Interviewer: A methionine sits among arginines on a helical face of our target, the ribonuclease VapC.

The target sequence is: MLLLDTNVLIRIDEVRPPTEDVVLSALTYAELRFGIERARDPRMRRRRSMELARLNAIFPTPWLSFDQPAADSYARLAARVSTQRASHARSTDIMLAGHANSLGAKLMTFNVKDFDLVADEVEIVVPELR

The starting minibinder, 66 residues long, is: SIDEELTREEDAMLAAFNEYRETGSQKAKAQTLEGLESIIKKGEESGIDPEYLKAIQDLYSHVKNS

The two are predicted to dock like this:
Amino acid sequence: MLLLDTNVLIRIDEVRPPTEDVVLSALTYAELRFGIERARDPRMRRRRSMELARLNAIFPTPWLSFDQPAADSYARLAARVSTQRASHARSTDIMLAGHANSLGAKLMTFNVKDFDLVADEVEIVVPELR
Amino acid sequence: SIDEELTREEDAMLAAFNEYRETGSQKAKAQTLEGLESIIKKGEESGIDPEYLKAIQDLYSHVKNS
């Protein structure tokens, strides 16, 4: 089971389709929606809206809620990260790592370095390129 | 304006697409495809961004084949 980071979804056309089941987080959905809401140009907003719709068609799976088990995992991981990288501890990256941990999912990302401090708790997978 | 018209058509199409995703409604699927066809036609006529048109065409293909 693979939880996809936002950077993987943005670059999905470059990524070799995984063979494991894909899951998606509401956190990633929130980041994509934020990009739509902050668009200053109607053409950019339309482009980003259609890209999100296309991703929903490619992955016909729900955006999983960030529930209490995800929050518990996040809090534990963030406490560890905060001893070394306090500003990163409260980042969406560490929240997503907590979500993956609570699901027993691997986390697929191009930005392996952002997860170094939690890689013993969450298996990090780098996408294969086409 | 064409931007306002496209935004209104996109909103309607996306609402139908979300209903299709949630329910499997064939009426919602048909509404989604009709909306996408209209948006593609208007986008081509207005010289809209090629990457936007590609995304819409990809969405159309996925919905049609679903």

What kind of evidence do we have?

Designer: Every structure and binding effect here is computed, so however believable, none is a measurement.

Interviewer: Does H62N, in the binder's third helix, improve the fit?

Designer: No, predicted binding is about the same. His62 touches the target's Ala57 and Ile58, while asparagine reaches only Ala57. Binder Arg21 gains a hydrogen bond to the backbone of target Thr61, perhaps compensating. His62 stays.

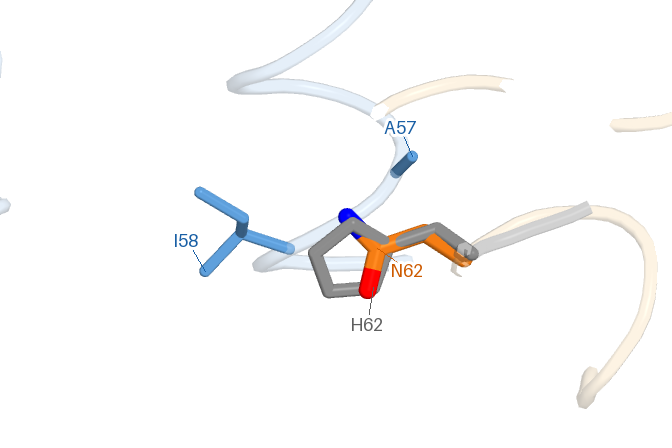
H62N beside target Ala57 and Ile58, with the old side chain gray, the new one orange and target residues blue. Only one of the repeated predictions is pictured each time, with dashes for its possible hydrogen bonds; a bond that most other predictions lack is treated as absent in the text.

Interviewer: Assess whether A55L, in the same helix, damages binding.

Designer: It doesn't; predicted binding improves greatly. Alanine only grazes the target's Glu51 and Arg54, whereas leucine rests against both and against Met50, probably filling a gap with nonpolar surface. This variant becomes the running best.

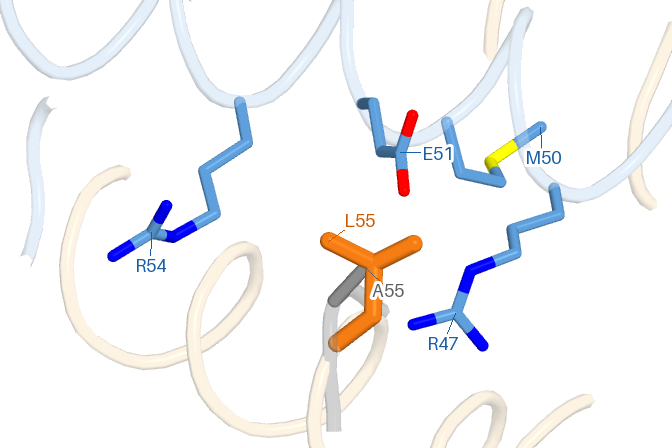
A55L with target Arg47, Met50, Glu51 and Arg54.

Interviewer: Would M13K, in the first helix, help or hurt?

Designer: Hurt badly, the prediction says. Binder Met13 lies against target Met50, and a charge probably suits that greasy contact poorly. The lysine variant cannot be placed reliably, so its contacts are unknown.

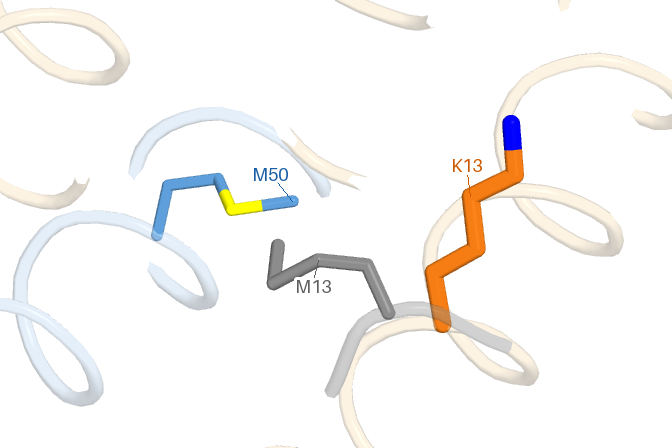
M13K with target Met50.

Interviewer: Does L55V improve complementarity?

Designer: No, modelled binding is essentially unchanged. Valine meets the same target residues, Met50, Glu51 and Arg54, so a smaller branched side chain seems sufficient. The running best keeps leucine.

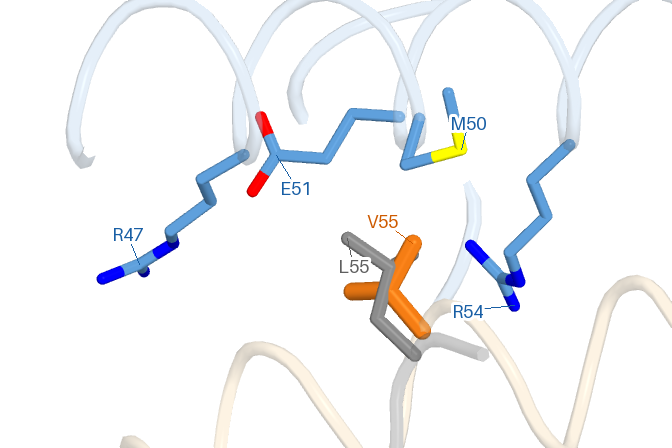
L55V with target Arg47, Met50, Glu51 and Arg54.

Interviewer: Is D58N, in the third helix, damaging?

Designer: It isn't; predicted binding holds steady. A salt bridge to target Arg54 becomes a hydrogen bond with close contact, while binder Glu51 loses its bridge to target Arg47. The charge looks dispensable, though Asp58 stays.

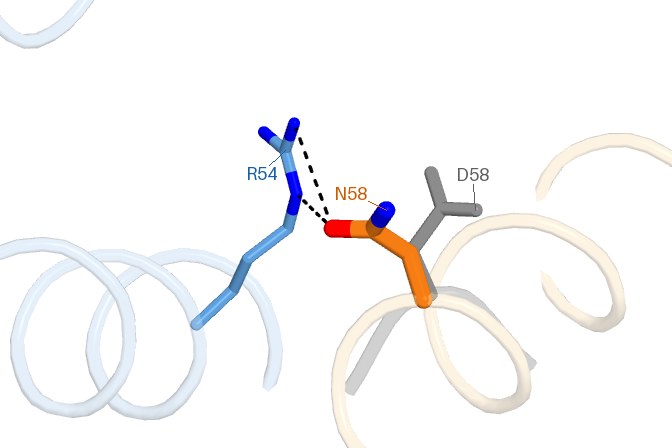
D58N with target Arg54.

Interviewer: Would R21K, in the first helix, help or hurt?

Designer: It is predicted to hurt. Arginine leans on target Asn56 and hydrogen-bonds to it. Lysine keeps the contact but bonds to that residue's backbone, suggesting that positive charge alone cannot replace arginine's reach and geometry.

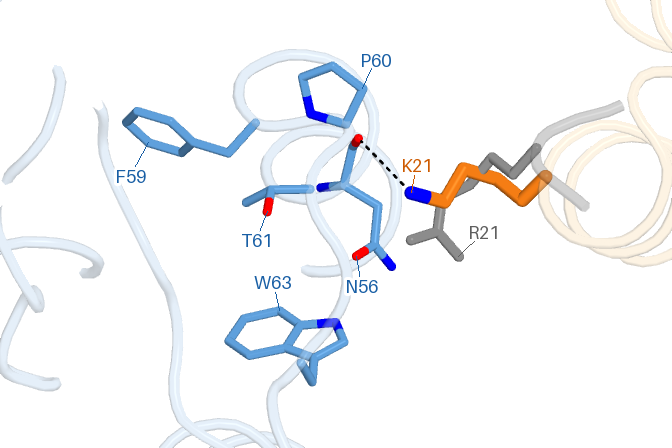
R21K with target Asn56, Phe59, Pro60, Thr61 and Trp63.

Interviewer: Does L55Y make a better fit?

Designer: No, computed binding worsens sharply. Tyrosine keeps leucine's partners and adds target Arg47, but its ring may be too bulky to sit comfortably. Touching more residues need not mean fitting better.

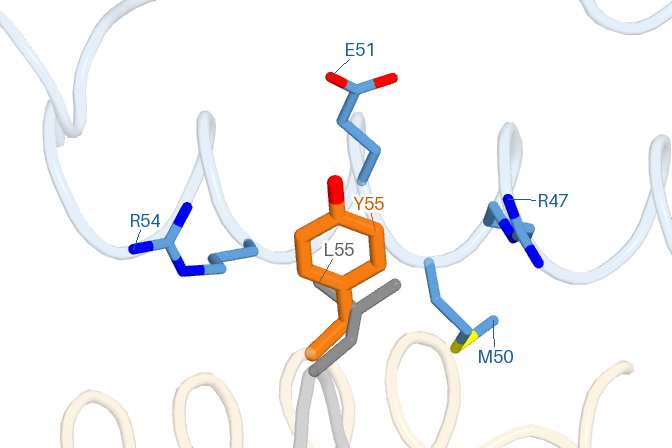
L55Y with target Arg47, Met50, Glu51 and Arg54.

Interviewer: Assess whether I56R, in the third helix, harms binding.

Designer: It does; predicted binding suffers greatly. Arginine, like isoleucine, touches target Met50, probably bringing charge into a nonpolar patch. Binder Asp11 replaces Asp3 in bridging to target Arg46, binder Glu10 leaves Met50, and binder Arg21 loses its hydrogen bond to target Asn56.

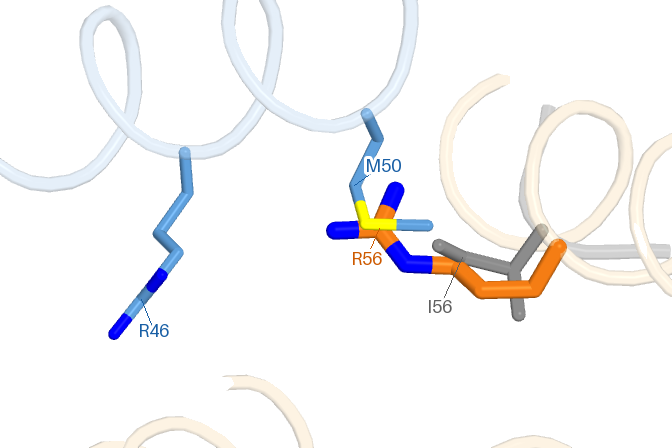
I56R with target Arg46 and Met50.

Interviewer: Would R21Q help or hurt the interaction?

Designer: Hurt, as modelled. Glutamine hydrogen-bonds to the backbone of target Asn56 but no longer lies against that residue as arginine does, perhaps because it is shorter.

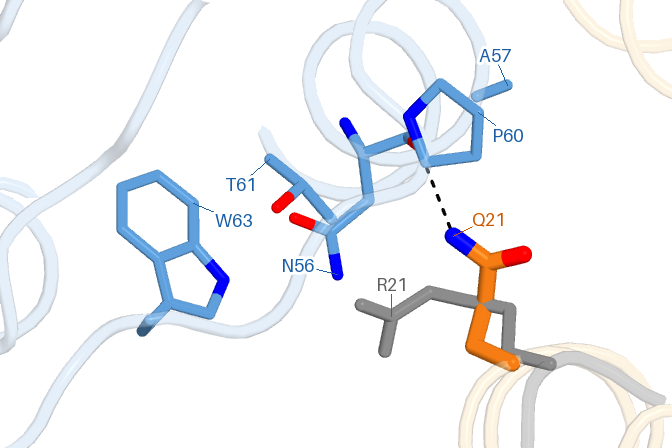
R21Q with target Asn56, Ala57, Pro60, Thr61 and Trp63.

Interviewer: Does D3E, early in the first helix, improve the interface?

Designer: Yes, predicted binding improves. Aspartate forms a salt bridge with target Arg46, while glutamate merely brushes target Arg43, so these contacts don't explain the gain. D3E joins A55L in the running best.

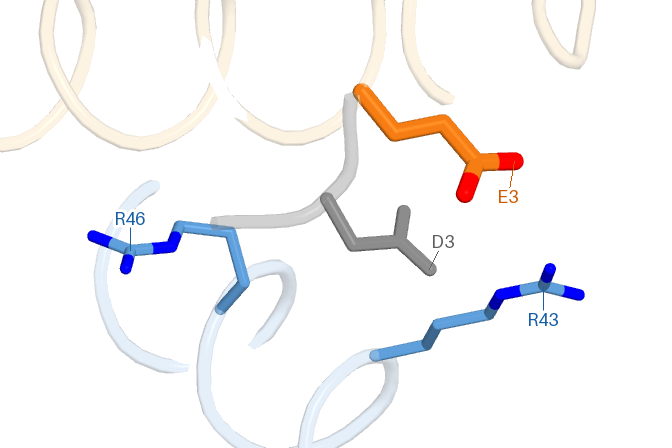
D3E with target Arg43 and Arg46.

Interviewer: On this new background, does L55Y damage binding?

Designer: It does, severely, in the prediction. Tyrosine touches the target's Arg47, Glu51 and Arg54 but gives up leucine's contact with Met50, consistent with a ring that fits poorly.

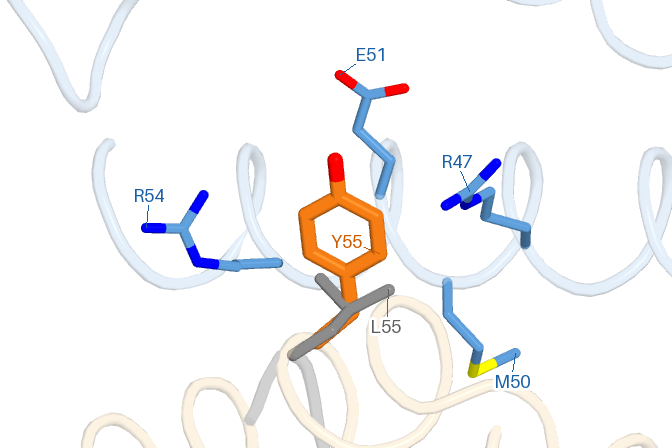
L55Y with target Arg47, Met50, Glu51 and Arg54.

Interviewer: Would F17Y, in the first helix, help or hurt?

Designer: It is expected to hurt. Tyrosine retains phenylalanine's contacts with target Ala53, Asn56 and Ala57, adding a hydrogen bond to Ala57's backbone. However, binder Leu55 loses target Arg54 and binder Ile56 loses target Met50, so accommodating the hydroxyl may shift the binder.

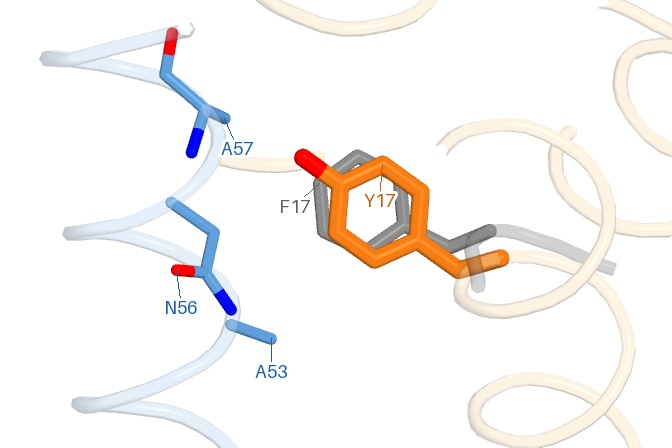
F17Y with target Ala53, Asn56 and Ala57.

Interviewer: Does L55W improve complementarity?

Designer: No, modelled binding is far worse. Tryptophan keeps the target's Glu51 and Arg54 but loses Met50. It is probably too large for the space leucine occupies.

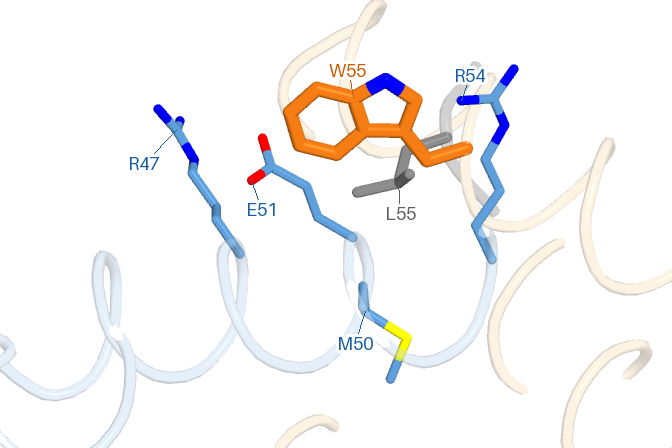
L55W with target Arg47, Met50, Glu51 and Arg54.

Interviewer: Assess whether E51L, in the binder's third helix, weakens binding.

Designer: It does; predicted binding suffers. Both side chains only skim target Arg47 here, so contacts offer little explanation. Losing a negative charge near that arginine may matter.

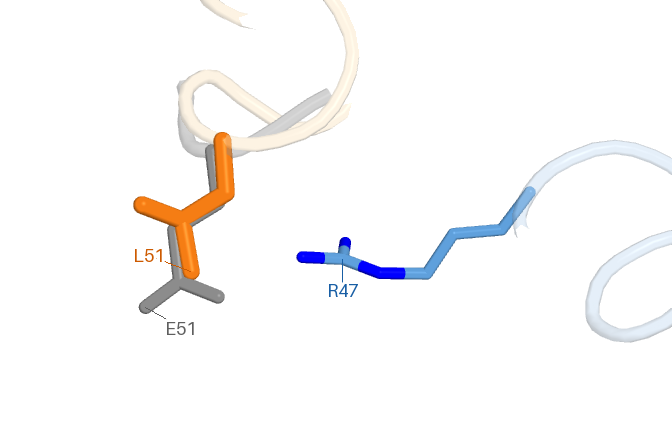
Binder E51L with target Arg47.

Interviewer: Would F17W help or hurt?

Designer: Hurt, by the prediction. Tryptophan still meets target Asn56 and Ala57 but loses Ala53, whose small side chain may let phenylalanine's ring settle more closely.

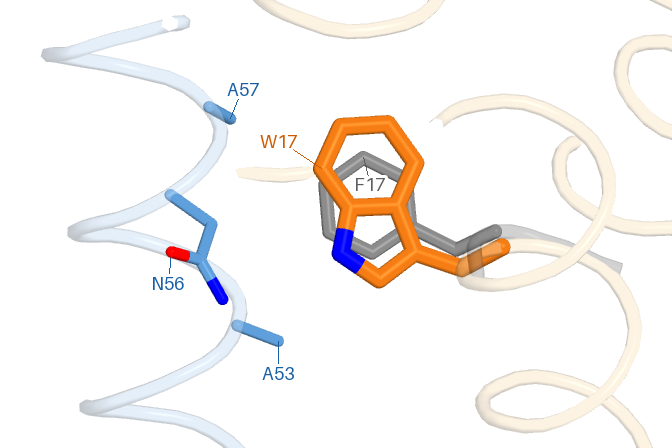
F17W with target Ala53, Asn56 and Ala57.

Interviewer: Does L55F improve the fit?

Designer: No, computed binding falls steeply. Phenylalanine adds target Arg47 to leucine's contacts with Met50, Glu51 and Arg54. It lacks tyrosine's hydroxyl, which points to the ring's bulk or shape as the shared problem.

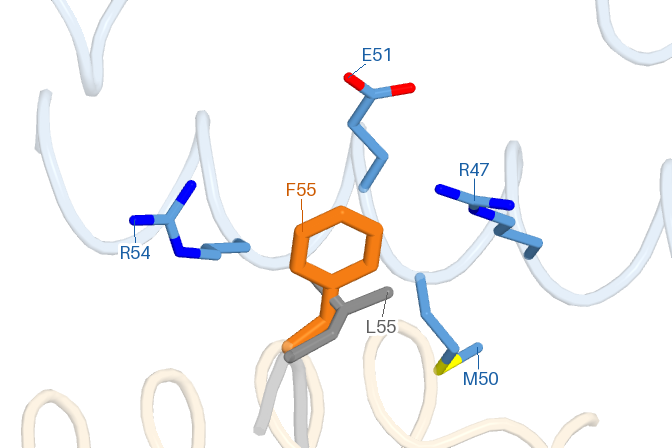
L55F with target Arg47, Met50, Glu51 and Arg54.

Interviewer: With D3E in place, is R21Q damaging?

Designer: It is; predicted binding drops again. Arginine's close contact and hydrogen bond with target Asn56 give way to a backbone hydrogen bond alone, apparently an inadequate substitute.

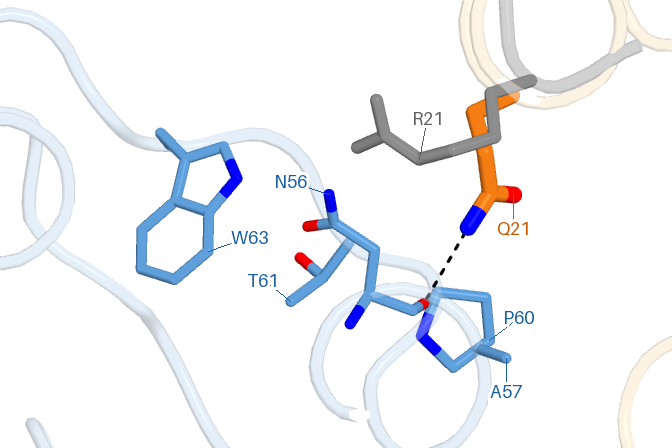
R21Q with target Asn56, Ala57, Pro60, Thr61 and Trp63.

Interviewer: Would E10Q, in the first helix, help or hurt?

Designer: It is predicted to help. Glutamine still touches target Arg46 and Met50, trading glutamate's salt bridge with Arg46 for a hydrogen bond to its backbone. Binder Glu3 gains contact with target Arg43 and a backbone hydrogen bond to Arg46, which binder Leu6 now touches too. Binder Leu14 loses Met50 and binder Leu55 loses target Arg54, but the rearrangement around Arg46 may outweigh that. The change is kept.

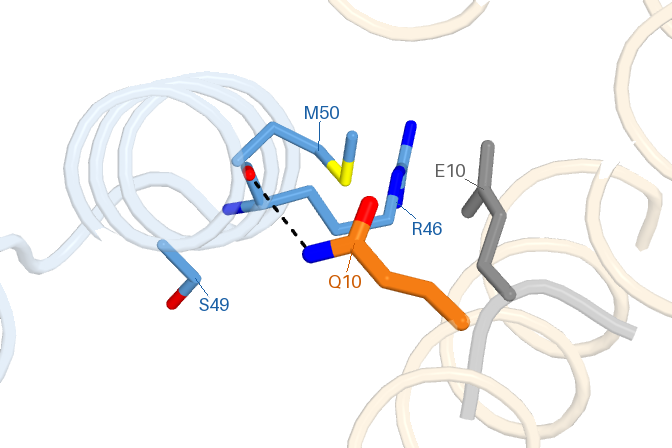
E10Q with target Arg46, Ser49 and Met50.

Interviewer: Which design comes out best overall?

Designer: D3E/E10Q/A55L, predicted to bind far better than the start, with a confidently modelled interface.

Its sequence is: SIEEELTREQDAMLAAFNEYRETGSQKAKAQTLEGLESIIKKGEESGIDPEYLKLIQDLYSHVKNS

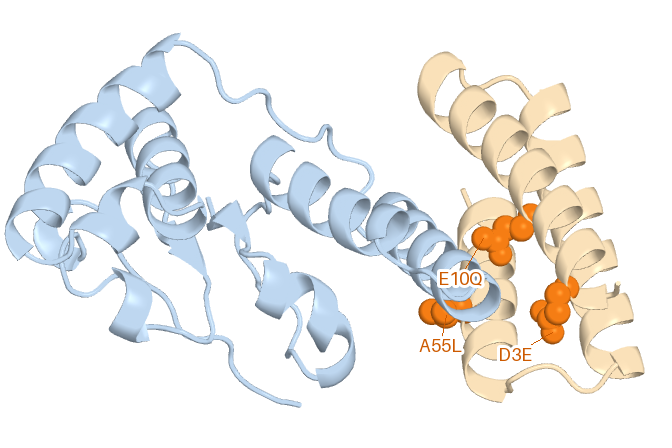
The final complex, target pale blue and binder pale orange, with side chains that differ from the start as orange spheres.

Interviewer: So what does this target want from a binder?

Designer: The predictions favor a nonpolar collar around target Met50, formed by binder Met13, Tyr52, Leu55, Ile56 and Leu59. Position 55 gives the largest gain and prefers a branched aliphatic side chain, leucine or valine. Farther along, they favor binder Phe17 against target Ala53, Asn56 and Ala57, and binder Arg21 against Asn56.

Polar binder residues meet the target's arginines. In the final model, Glu3 bridges to Arg43 and Arg46, Asp49 and Glu51 to Arg47, and Asp58 to Arg54. Not every partner needs a charge: glutamine is preferred at binder position 10, and asparagine is tolerated at 58.

On the binder, the predictions argue against aromatic rings at 55, positive charge at 13 or 56, larger aromatics at 17, lysine or glutamine at 21, and leucine at 51.